# Redesigning a minibinder for a GatB/YqeY domain-containing protein

The target, a GatB/YqeY domain-containing protein: MSLKDRLLNDMKESMKNKDKDRLSVIRMARAAILNAEKEKMRELEEGEVIEVLAREVKQRKESLPEFEKGNRPDLVEKIQREIDVLMEYLPKQLTETEIEDIVRQTIMELGANSLKDMGKVMGKLMPQLKGRADGSLVNKIVKQLLQ

The starting minibinder: MAVTEEELERLLEKYFDNPEEFAERIVESGLDLEEKLEAARAFEEAYIFFGASPRAMRRAIRILEEELRR

The two are predicted to dock like this:
């Protein structure tokens, strides 16, 4: 069953259960996918659907500090719940240890030894980690290992 | 037509630490306007993944898009 099929089925289930919060998030996710399909003038492949959903999660995580500073715990909780729903549809996320192992292997394979090599390392990592890891954490780990 | 993975790796290697220079160079380059846009968008997408917002790249893309419409 594809992610698009899961989203449709879960939308119908949320309507039956009258779960307004979950329904709202699923509708937004489906709209984001449809908008991306309009831009490409074709249906998205499964990997592309994953990338759309990962972007929605990232955008929400990036907005949290502003609401925390604004003393809006109601919005922080709402946004966190939205993130939790979206994460149900993403593939298993890599742990920090798993990310570090991949980064170390990539650095070794490229012969990278300094921050001058950072772009080379990042370019090799992106296809492997897209949708499976927080790119900001990857960035931090690469800097630590290249010093 | 699409920027290859190897081309993107080379661009990141050269410009990851100085996206402002890439933005300037791509706008002034001798590439086709569509090639400029494709390269600029591919580079910006990589930055977004890694948690950075390359404002210079967004501005460069806007300039190129406006020029394409002429």
């Amino acid at each position: 069953m594809s992610l698009k099929d899961r989203l449709l089925n879960d939308m119908k289930e949320s309507m039956k259960n009258k779960d307004k919060d979950r329904l709202s998030v699923i509708r937004m996710a489906r709209a984001a996918i449809l908008n991306a399909e309009k831009e490409k003038m074709r249906e998205l492949e499964e990997g592309e659907v994953i990338e759309v959903l990962a972007r929605e999660v990232k955008q929400r995580k990036e907005s949290l500090p502003e609401f925390e500073k604004g003393n809006r715990p109601d919005l922080v909780e709402k946004i966190q719940r939205e993130i939790d729903v979206l994460m149900e549809y993403l593939p298993k996320q890599l742990t920090e240890t798993e990310i570090e192992d991949i980064v170390r292997q990539t650095i070794m394979e490229l012969g990278a030894n300094s921050l001058k090599d950072m772009g080379k390392v990042m370019g090799k990592l992106m296809p492997q980690l897209k949708g499976r890891a927080d790119g900001s954490l990857v960035n931090k780990i690469v800097k630590q290992l290249l010093q | 037509m699409a920027v290859t993975e190897e081309e993107l790796e080379r661009l990141l290697e050269k410009y990851f630490d100085n996206p402002e220079e890439f933005a300037e160079r791509i706008v002034e380059s001798g590439l086709d306007l569509e090639e400029k846009l494709e390269a600029a968008r591919a580079f910006e997408e990589a930055y977004i993944f890694f948690g950075a917002s390359p404002r210079a790249m967004r501005r460069a893309i806007r300039i190129l898009e406006e020029e394409l419409r002429r």

All structures and outcomes here come from computation, with no affinities measured.

1. R41W has a strongly beneficial effect on predicted affinity. Arg41, in the binder's third helix, has no steady partner, whereas tryptophan packs against target Lys40, whose long hydrocarbon stem probably suits a broad ring. Two more contacts appear: binder Glu38 forms a salt bridge with target Arg42, and binder Leu68 meets target Met41. This design becomes the parent, the one that substitutions are made in and compared with.

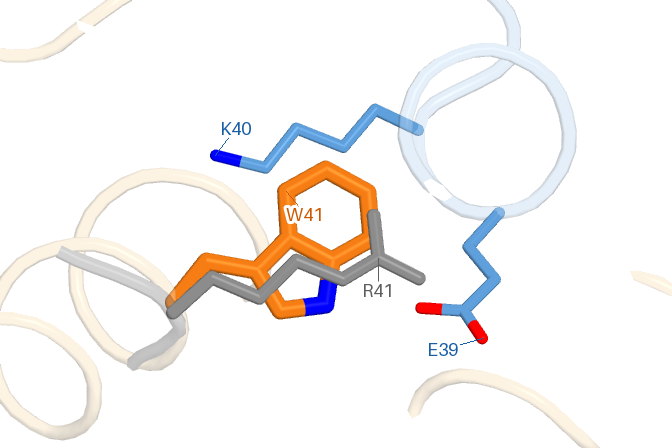
R41W near target Glu39 and Lys40, with the old binder laid onto the new pose, the old side chain in gray, the new in orange and target residues in blue. These views use one predicted model apiece and draw its polar contacts as dashes; some don't hold up in repeat predictions, and the text doesn't count them.

2. The E45D variant, compared with the parent, is predicted to bind better. Glu45 in helix 3 pairs with target Lys40 but lies near two target acids, Glu48 and Glu51. The shorter aspartate keeps the Lys40 salt bridge, adds one to target Arg55 and stays close only to Glu48, which likely improves the balance of attraction and repulsion. Binder Trp41 also picks up target Met41. E45D is carried forward.

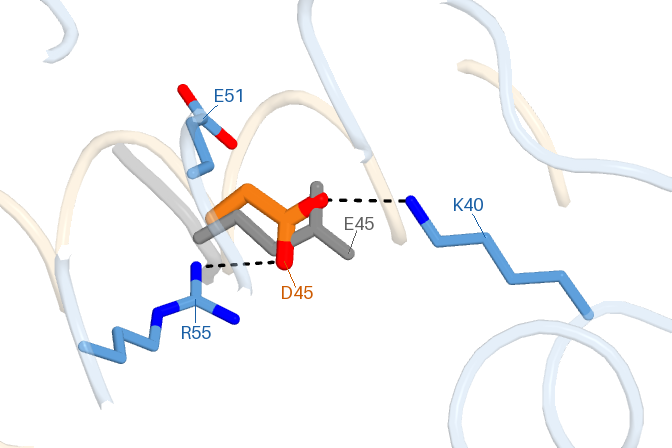
E45D with target Lys40, Glu51 and Arg55.

3. L8F makes modelled binding much weaker. Leu8 in helix 1 only grazes target Met126, and phenylalanine packs against it fully. But binder Ala2 loses target Glu45, and binder Phe50 loses target Val138. The bulkier ring may buy its own contact by shifting the rest of the binder, so leucine stays.

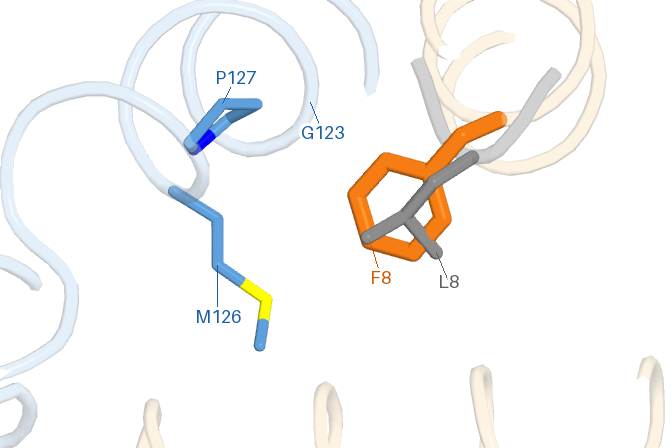
L8F with target Gly123, Met126 and Pro127.

4. According to the prediction, D17I+E34R+D45S binds better than the parent. Loop residue 17 remains at the fringe of target Leu115 and Met118. In helix 3, Glu34 has no steady contact, while arginine hydrogen-bonds to the backbone of target Lys40, despite the like charge of target Arg42 nearby. Ser45 trades both salt bridges for a hydrogen bond to target Glu51.

There are apparent costs elsewhere: binder Trp41 and Ile48 lose target Met41 and Arg55, respectively, and binder Glu38 now lies near target Glu48. No single substitution can claim the gain, and all three enter the new parent.

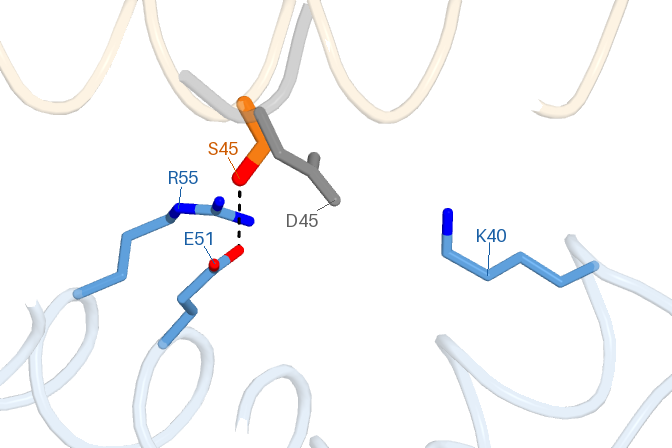
D45S with target Lys40, Glu51 and Arg55.

5. As I read the prediction, F16D+F50W+G51L is a heavy loss for binding. In the parent, loop residue Phe16 covers target Met118, Gly119 and Met122. Phe50 in helix 3 packs against target Met122, Met126 and Val138, and Gly51 just brushes target Ser136. The variant cannot be placed reliably on the target. A charge on a greasy patch or crowding by the larger side chains could be responsible, and none of the three is kept.

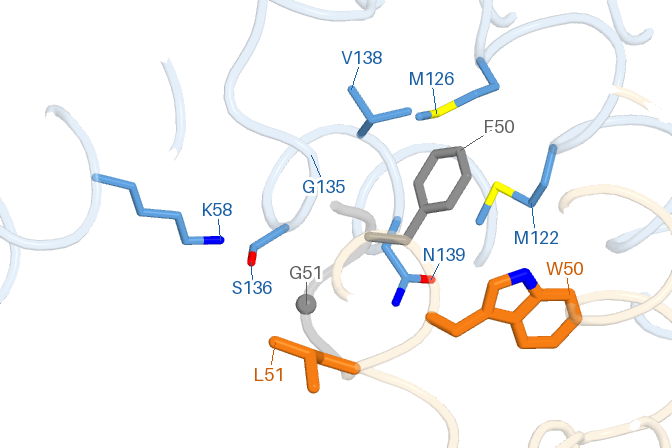
F50W and G51L, laid onto the earlier design's pose, with target residues including Met122, Met126, Ser136 and Val138.

6. Taken as a pair, E9Q+W41F appears to disfavor binding in the model. Gln9 in helix 1 still rests on target Gly123 and Lys124 but loses glutamate's salt bridge to that lysine. Phe41 still meets target Lys40, with a smaller ring. Binder Phe50 gains target Gly135, while binder Glu65 comes near the like-charged target Glu39. Either substitution could be the costly one, and the parent stands.

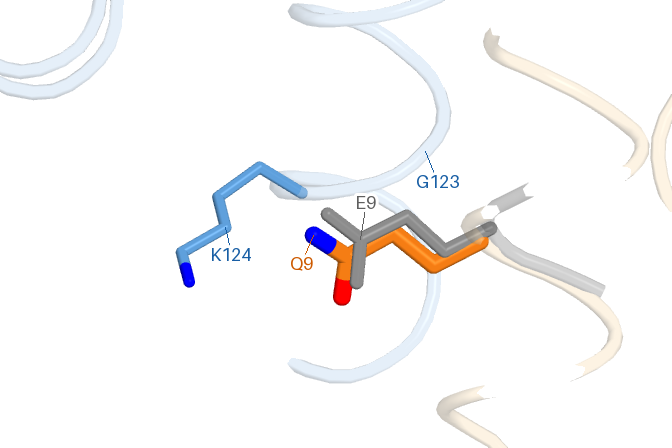
E9Q with target Gly123 and Lys124.

7. The expected effect of K14R on affinity is strongly detrimental. Neither lysine nor arginine at this helix 1 position has a steady contact with the target, and the charge is unchanged. The contacts offer no explanation, and Lys14 stays.

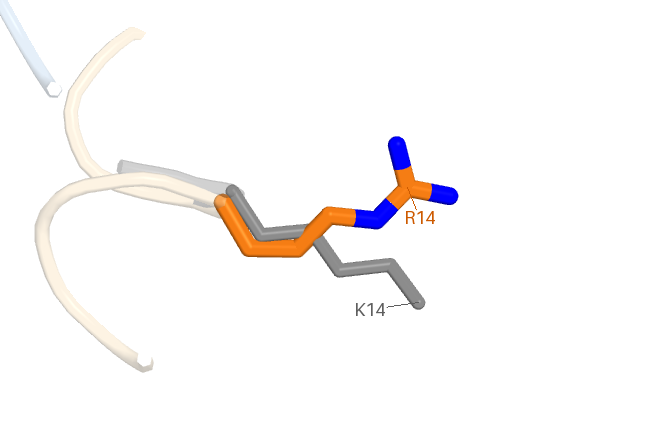
K14R, with no target residue close enough to draw.

8. Set against the parent, the F49Y variant is computed to bind far worse. Phe49 in helix 3 sits among target Met126, Leu129, Lys130 and Gly135. Tyrosine adds only a hydroxyl, yet no dependable binding pose emerges. The site seems closely matched to a plain phenyl ring, perhaps lacking the room or the partner that a polar tip needs. The substitution is dropped.

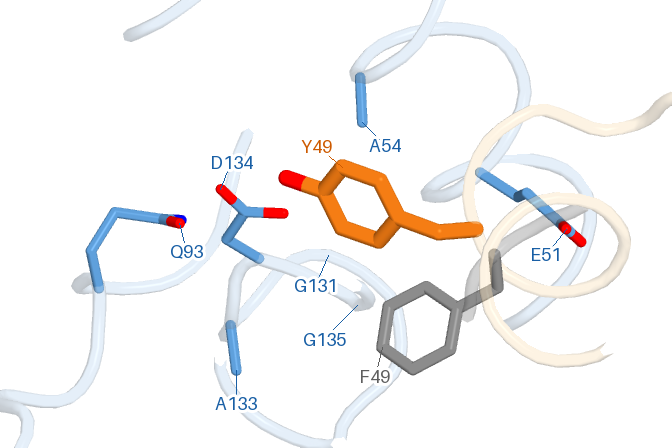
F49Y with target residues including Glu51, Gly131, Ala133 and Gly135.

9. E5K+L68F makes predicted binding much weaker. Position 5 in helix 1 packs against target Pro127 with either charge. In helix 4, Leu68 touches target Met41, but phenylalanine finds no steady partner. That lost contact is the visible change, though the charge reversal may also matter. Both are discarded.

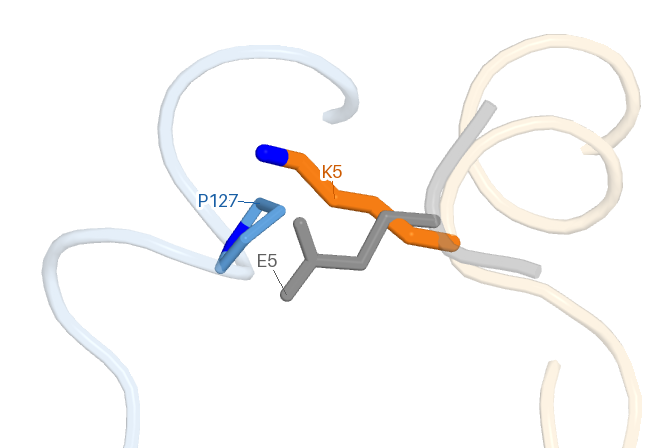
E5K beside target Pro127.

10. According to the prediction, L8M+E38W binds far worse than the parent. Leu8 has only a glancing contact with target Met126, while Glu38 in helix 3 forms the salt bridge to target Arg42, which tryptophan cannot make. With no trustworthy pose for the variant, the blame cannot be divided. The parent is unchanged.

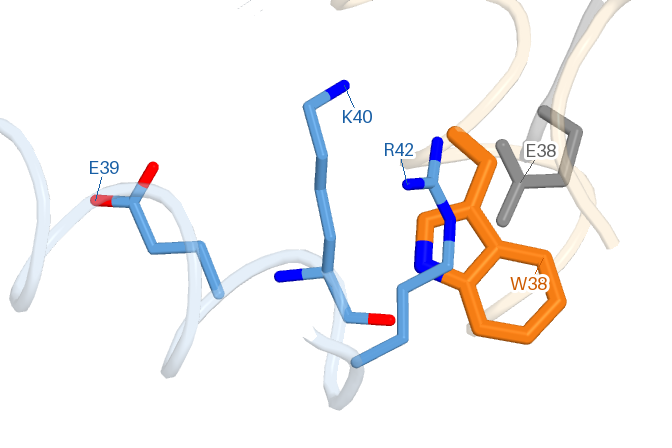
E38W with target Glu39, Lys40 and Arg42.

11. F16D, as I see the modelling, is a major loss for binding. Design 5 included this substitution, and here it is enough on its own to leave the pose uncertain. Phenylalanine lies over target Met118, Gly119 and Met122, a patch of two greasy side chains and exposed backbone. Aspartate covers less surface and is costly to strip of water, which probably makes it a poor match. Phe16 stays.

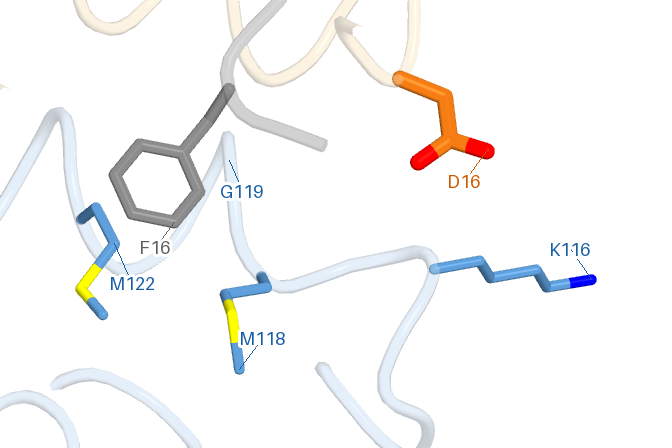
F16D, laid onto the earlier design's pose, with target Lys116, Met118, Gly119 and Met122.

12. Taken together, S45D+A52L appears to favor binding in the prediction. Position 45 gives up serine's hydrogen bond to target Glu51 and recovers the salt bridges to target Lys40 and Arg55. In the loop after helix 3, Ala52 has no steady contact, and leucine only skims target Asn139. Binder Trp41 regains target Met41, binder Ile48 regains target Arg55, and binder Glu38 is no longer close to target Glu48.

These changes suggest that design 4 improved despite its serine, although the leucine's share here is not isolated. Both substitutions pass into the new parent.

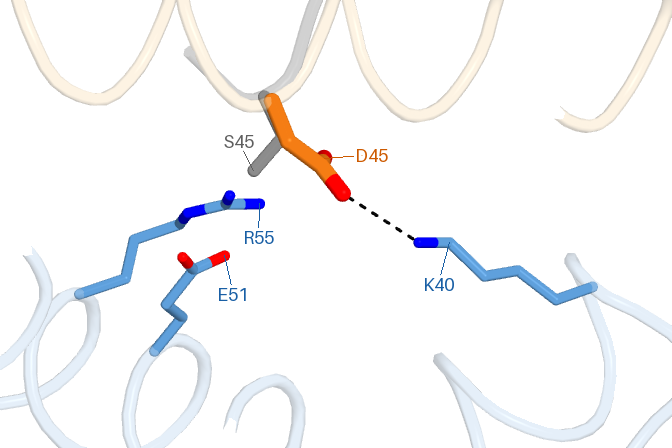
S45D with target Lys40, Glu51 and Arg55.

13. The predicted effect of F50M on affinity is severely detrimental. The parent's Phe50 packs against target Met122, Met126, Val138 and Asn139, with a backbone hydrogen bond to that asparagine. Methionine is also hydrophobic, but the model can no longer settle on a pose. A flexible chain probably cannot fill this site as a flat, rigid ring does, so Phe50 remains.

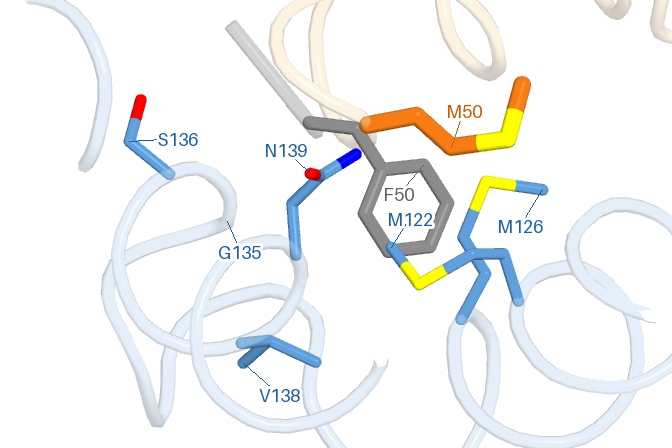
F50M with target residues including Met122, Met126, Val138 and Asn139.

14. The R34L variant is judged against the parent, and its modelled binding is far worse. Leucine removes the like-charge encounter with target Arg42, but it also loses the hydrogen bond to the backbone of target Lys40 and makes no steady contact of its own. Arginine's reach and hydrogen bonding seem to outweigh the repulsion, and it is retained.

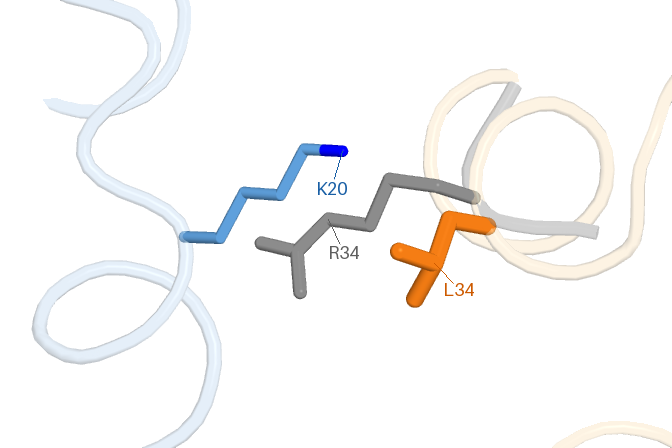
R34L near target Lys20, with the old binder laid onto the new pose.

15. F49T makes computed binding much weaker, and the pose becomes unreliable. Threonine is too short to reproduce the ring's packing across target Met126, Leu129, Lys130 and Gly135, and its branching is poorly suited to a helix. Together with the tyrosine result, this suggests that both size and nonpolar character matter here. Phe49 is kept.

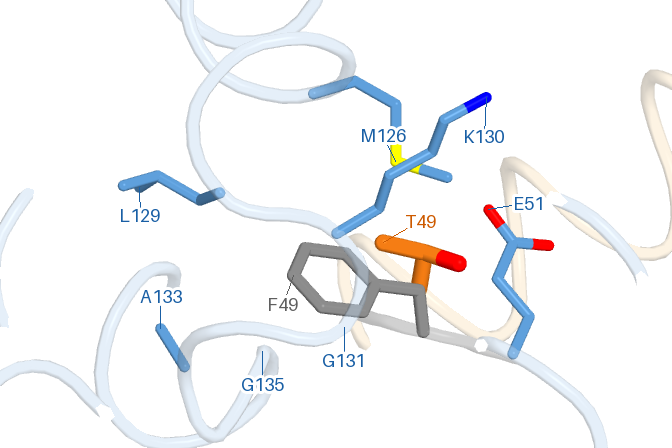
F49T, laid onto the earlier design's pose, with target residues including Met126, Leu129, Lys130 and Gly135.

16. The prediction has F50T binding far worse than the parent, again without a credible pose. A small, polar side chain would leave much of the surface of target Met122, Met126 and Val138 uncovered. As with methionine, losing the ring's shape is the likely problem, and the parent stands.

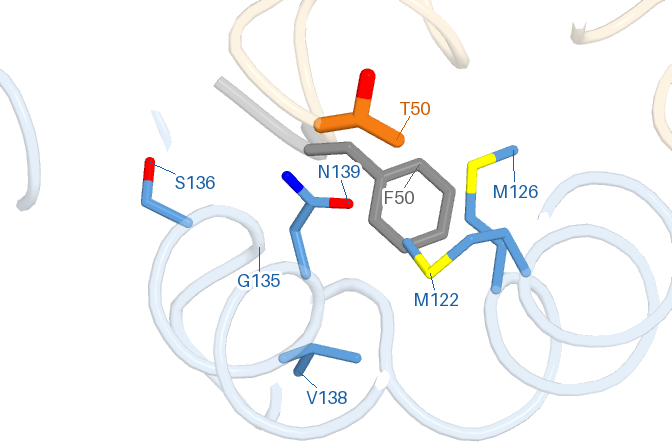
F50T with target residues including Met122, Met126, Val138 and Asn139.

17. The way I see it, I17M is a non-event for predicted binding. Isoleucine in this loop lightly brushes target Leu115, Lys116 and Met118, while methionine packs against Met118 alone. At the rim of the interface, one firmer contact seems worth about as much as several faint ones. The parent keeps Ile17.

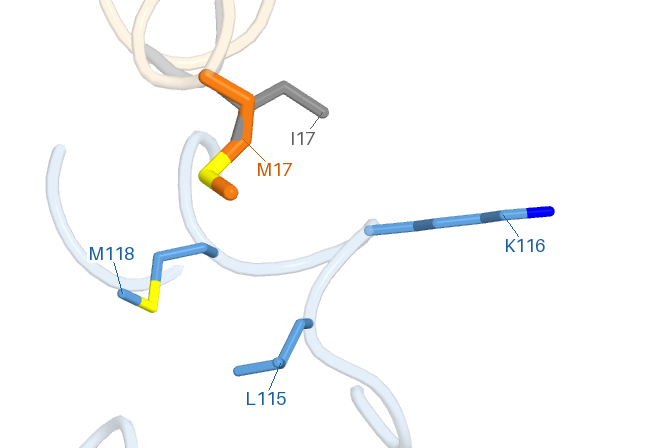
I17M with target Leu115, Lys116 and Met118.

18. Taken as a set, R34K+E38Y+F50L appears to strongly disfavor binding in the model, which finds no convincing pose. All three lie in helix 3. Lysine has less reach than the arginine that bonds to the backbone of target Lys40, tyrosine lacks the charge to pair with target Arg42, and leucine puts no ring against target Met122 and Met126. Any of these could contribute, and none is adopted.

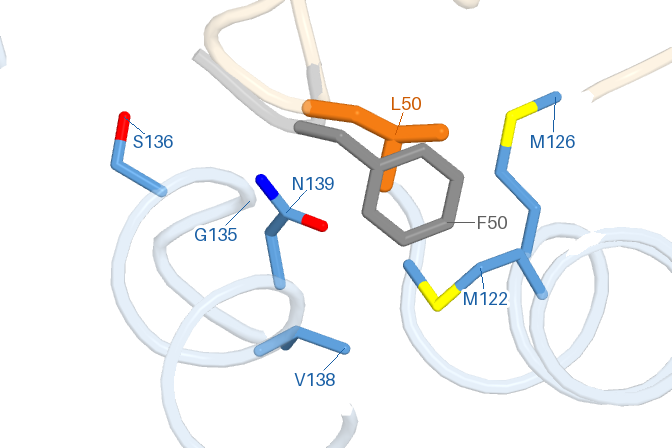
F50L with target residues including Met122, Met126, Val138 and Asn139.

19. The expected effect of E13Q on affinity is strongly detrimental. Glu13 in helix 1 packs against target Lys120, and glutamine keeps that contact while adding target Gly119. The packing therefore does not explain the drop. Lost attraction to this lysine-rich stretch of the target is possible, although Glu13 shows no salt bridge. The glutamate stays.

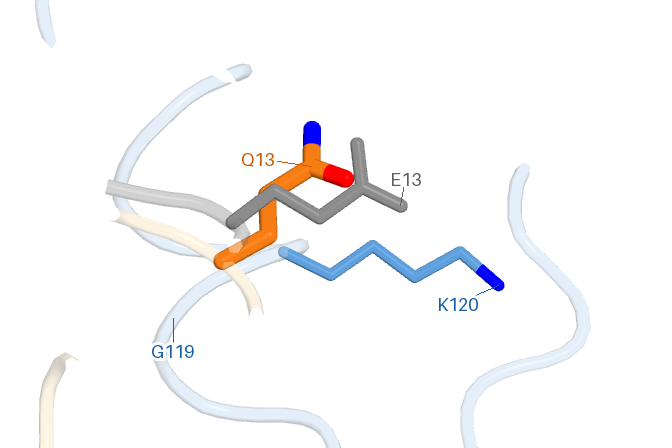
E13Q with target Gly119 and Lys120.

The best design overall is design 12, which differs from the start by D17I+E34R+R41W+E45D+A52L. It is predicted to bind far better than the starting minibinder, and its interface is modelled with confidence.

Its sequence: MAVTEEELERLLEKYFINPEEFAERIVESGLDLREKLEAAWAFEDAYIFFGLSPRAMRRAIRILEEELRR

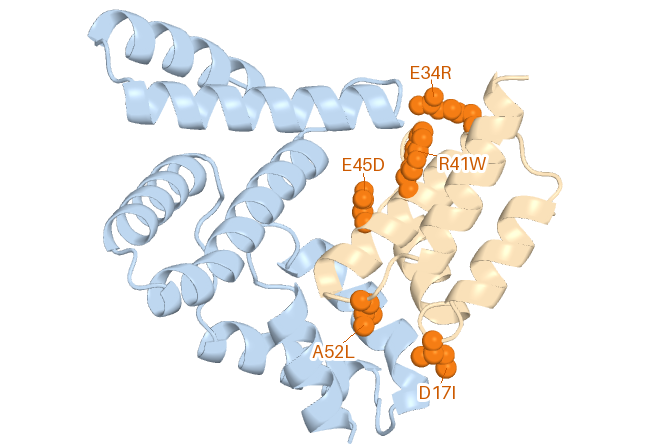
The final complex, with the target in pale blue, the binder in pale orange and side chains that differ from the start as orange spheres.

So what does this target want from a binder? Above all, the predictions favor three phenylalanines on its methionine-rich face: binder Phe16 over target Met118 and Met122, Phe49 against target Met126 and Leu129, and Phe50 against target Met122, Met126 and Val138. Every replacement tried alone at these positions sharply weakens predicted binding, even tyrosine at 49 and methionine at 50.

Around target Lys40, Met41, Arg42 and Arg55, the predictions favor a broad ring with well-placed charges. Binder Trp41 supplies the packing, Arg34 reaches the target backbone, and the short Asp45 bridges Lys40 and Arg55. Binder Glu38 and Leu68 also look worth keeping, as does Glu9 opposite target Lys124, though these were only changed in combinations.

The predictions argue against phenylalanine at binder position 8, glutamine at 13 and, for reasons unclear, arginine at 14, while position 17 accepts either isoleucine or methionine. Avoid assuming that a conservative swap is safe or that an extra contact is a gain: the modelled interface rewards side chains that fit without costing contacts elsewhere.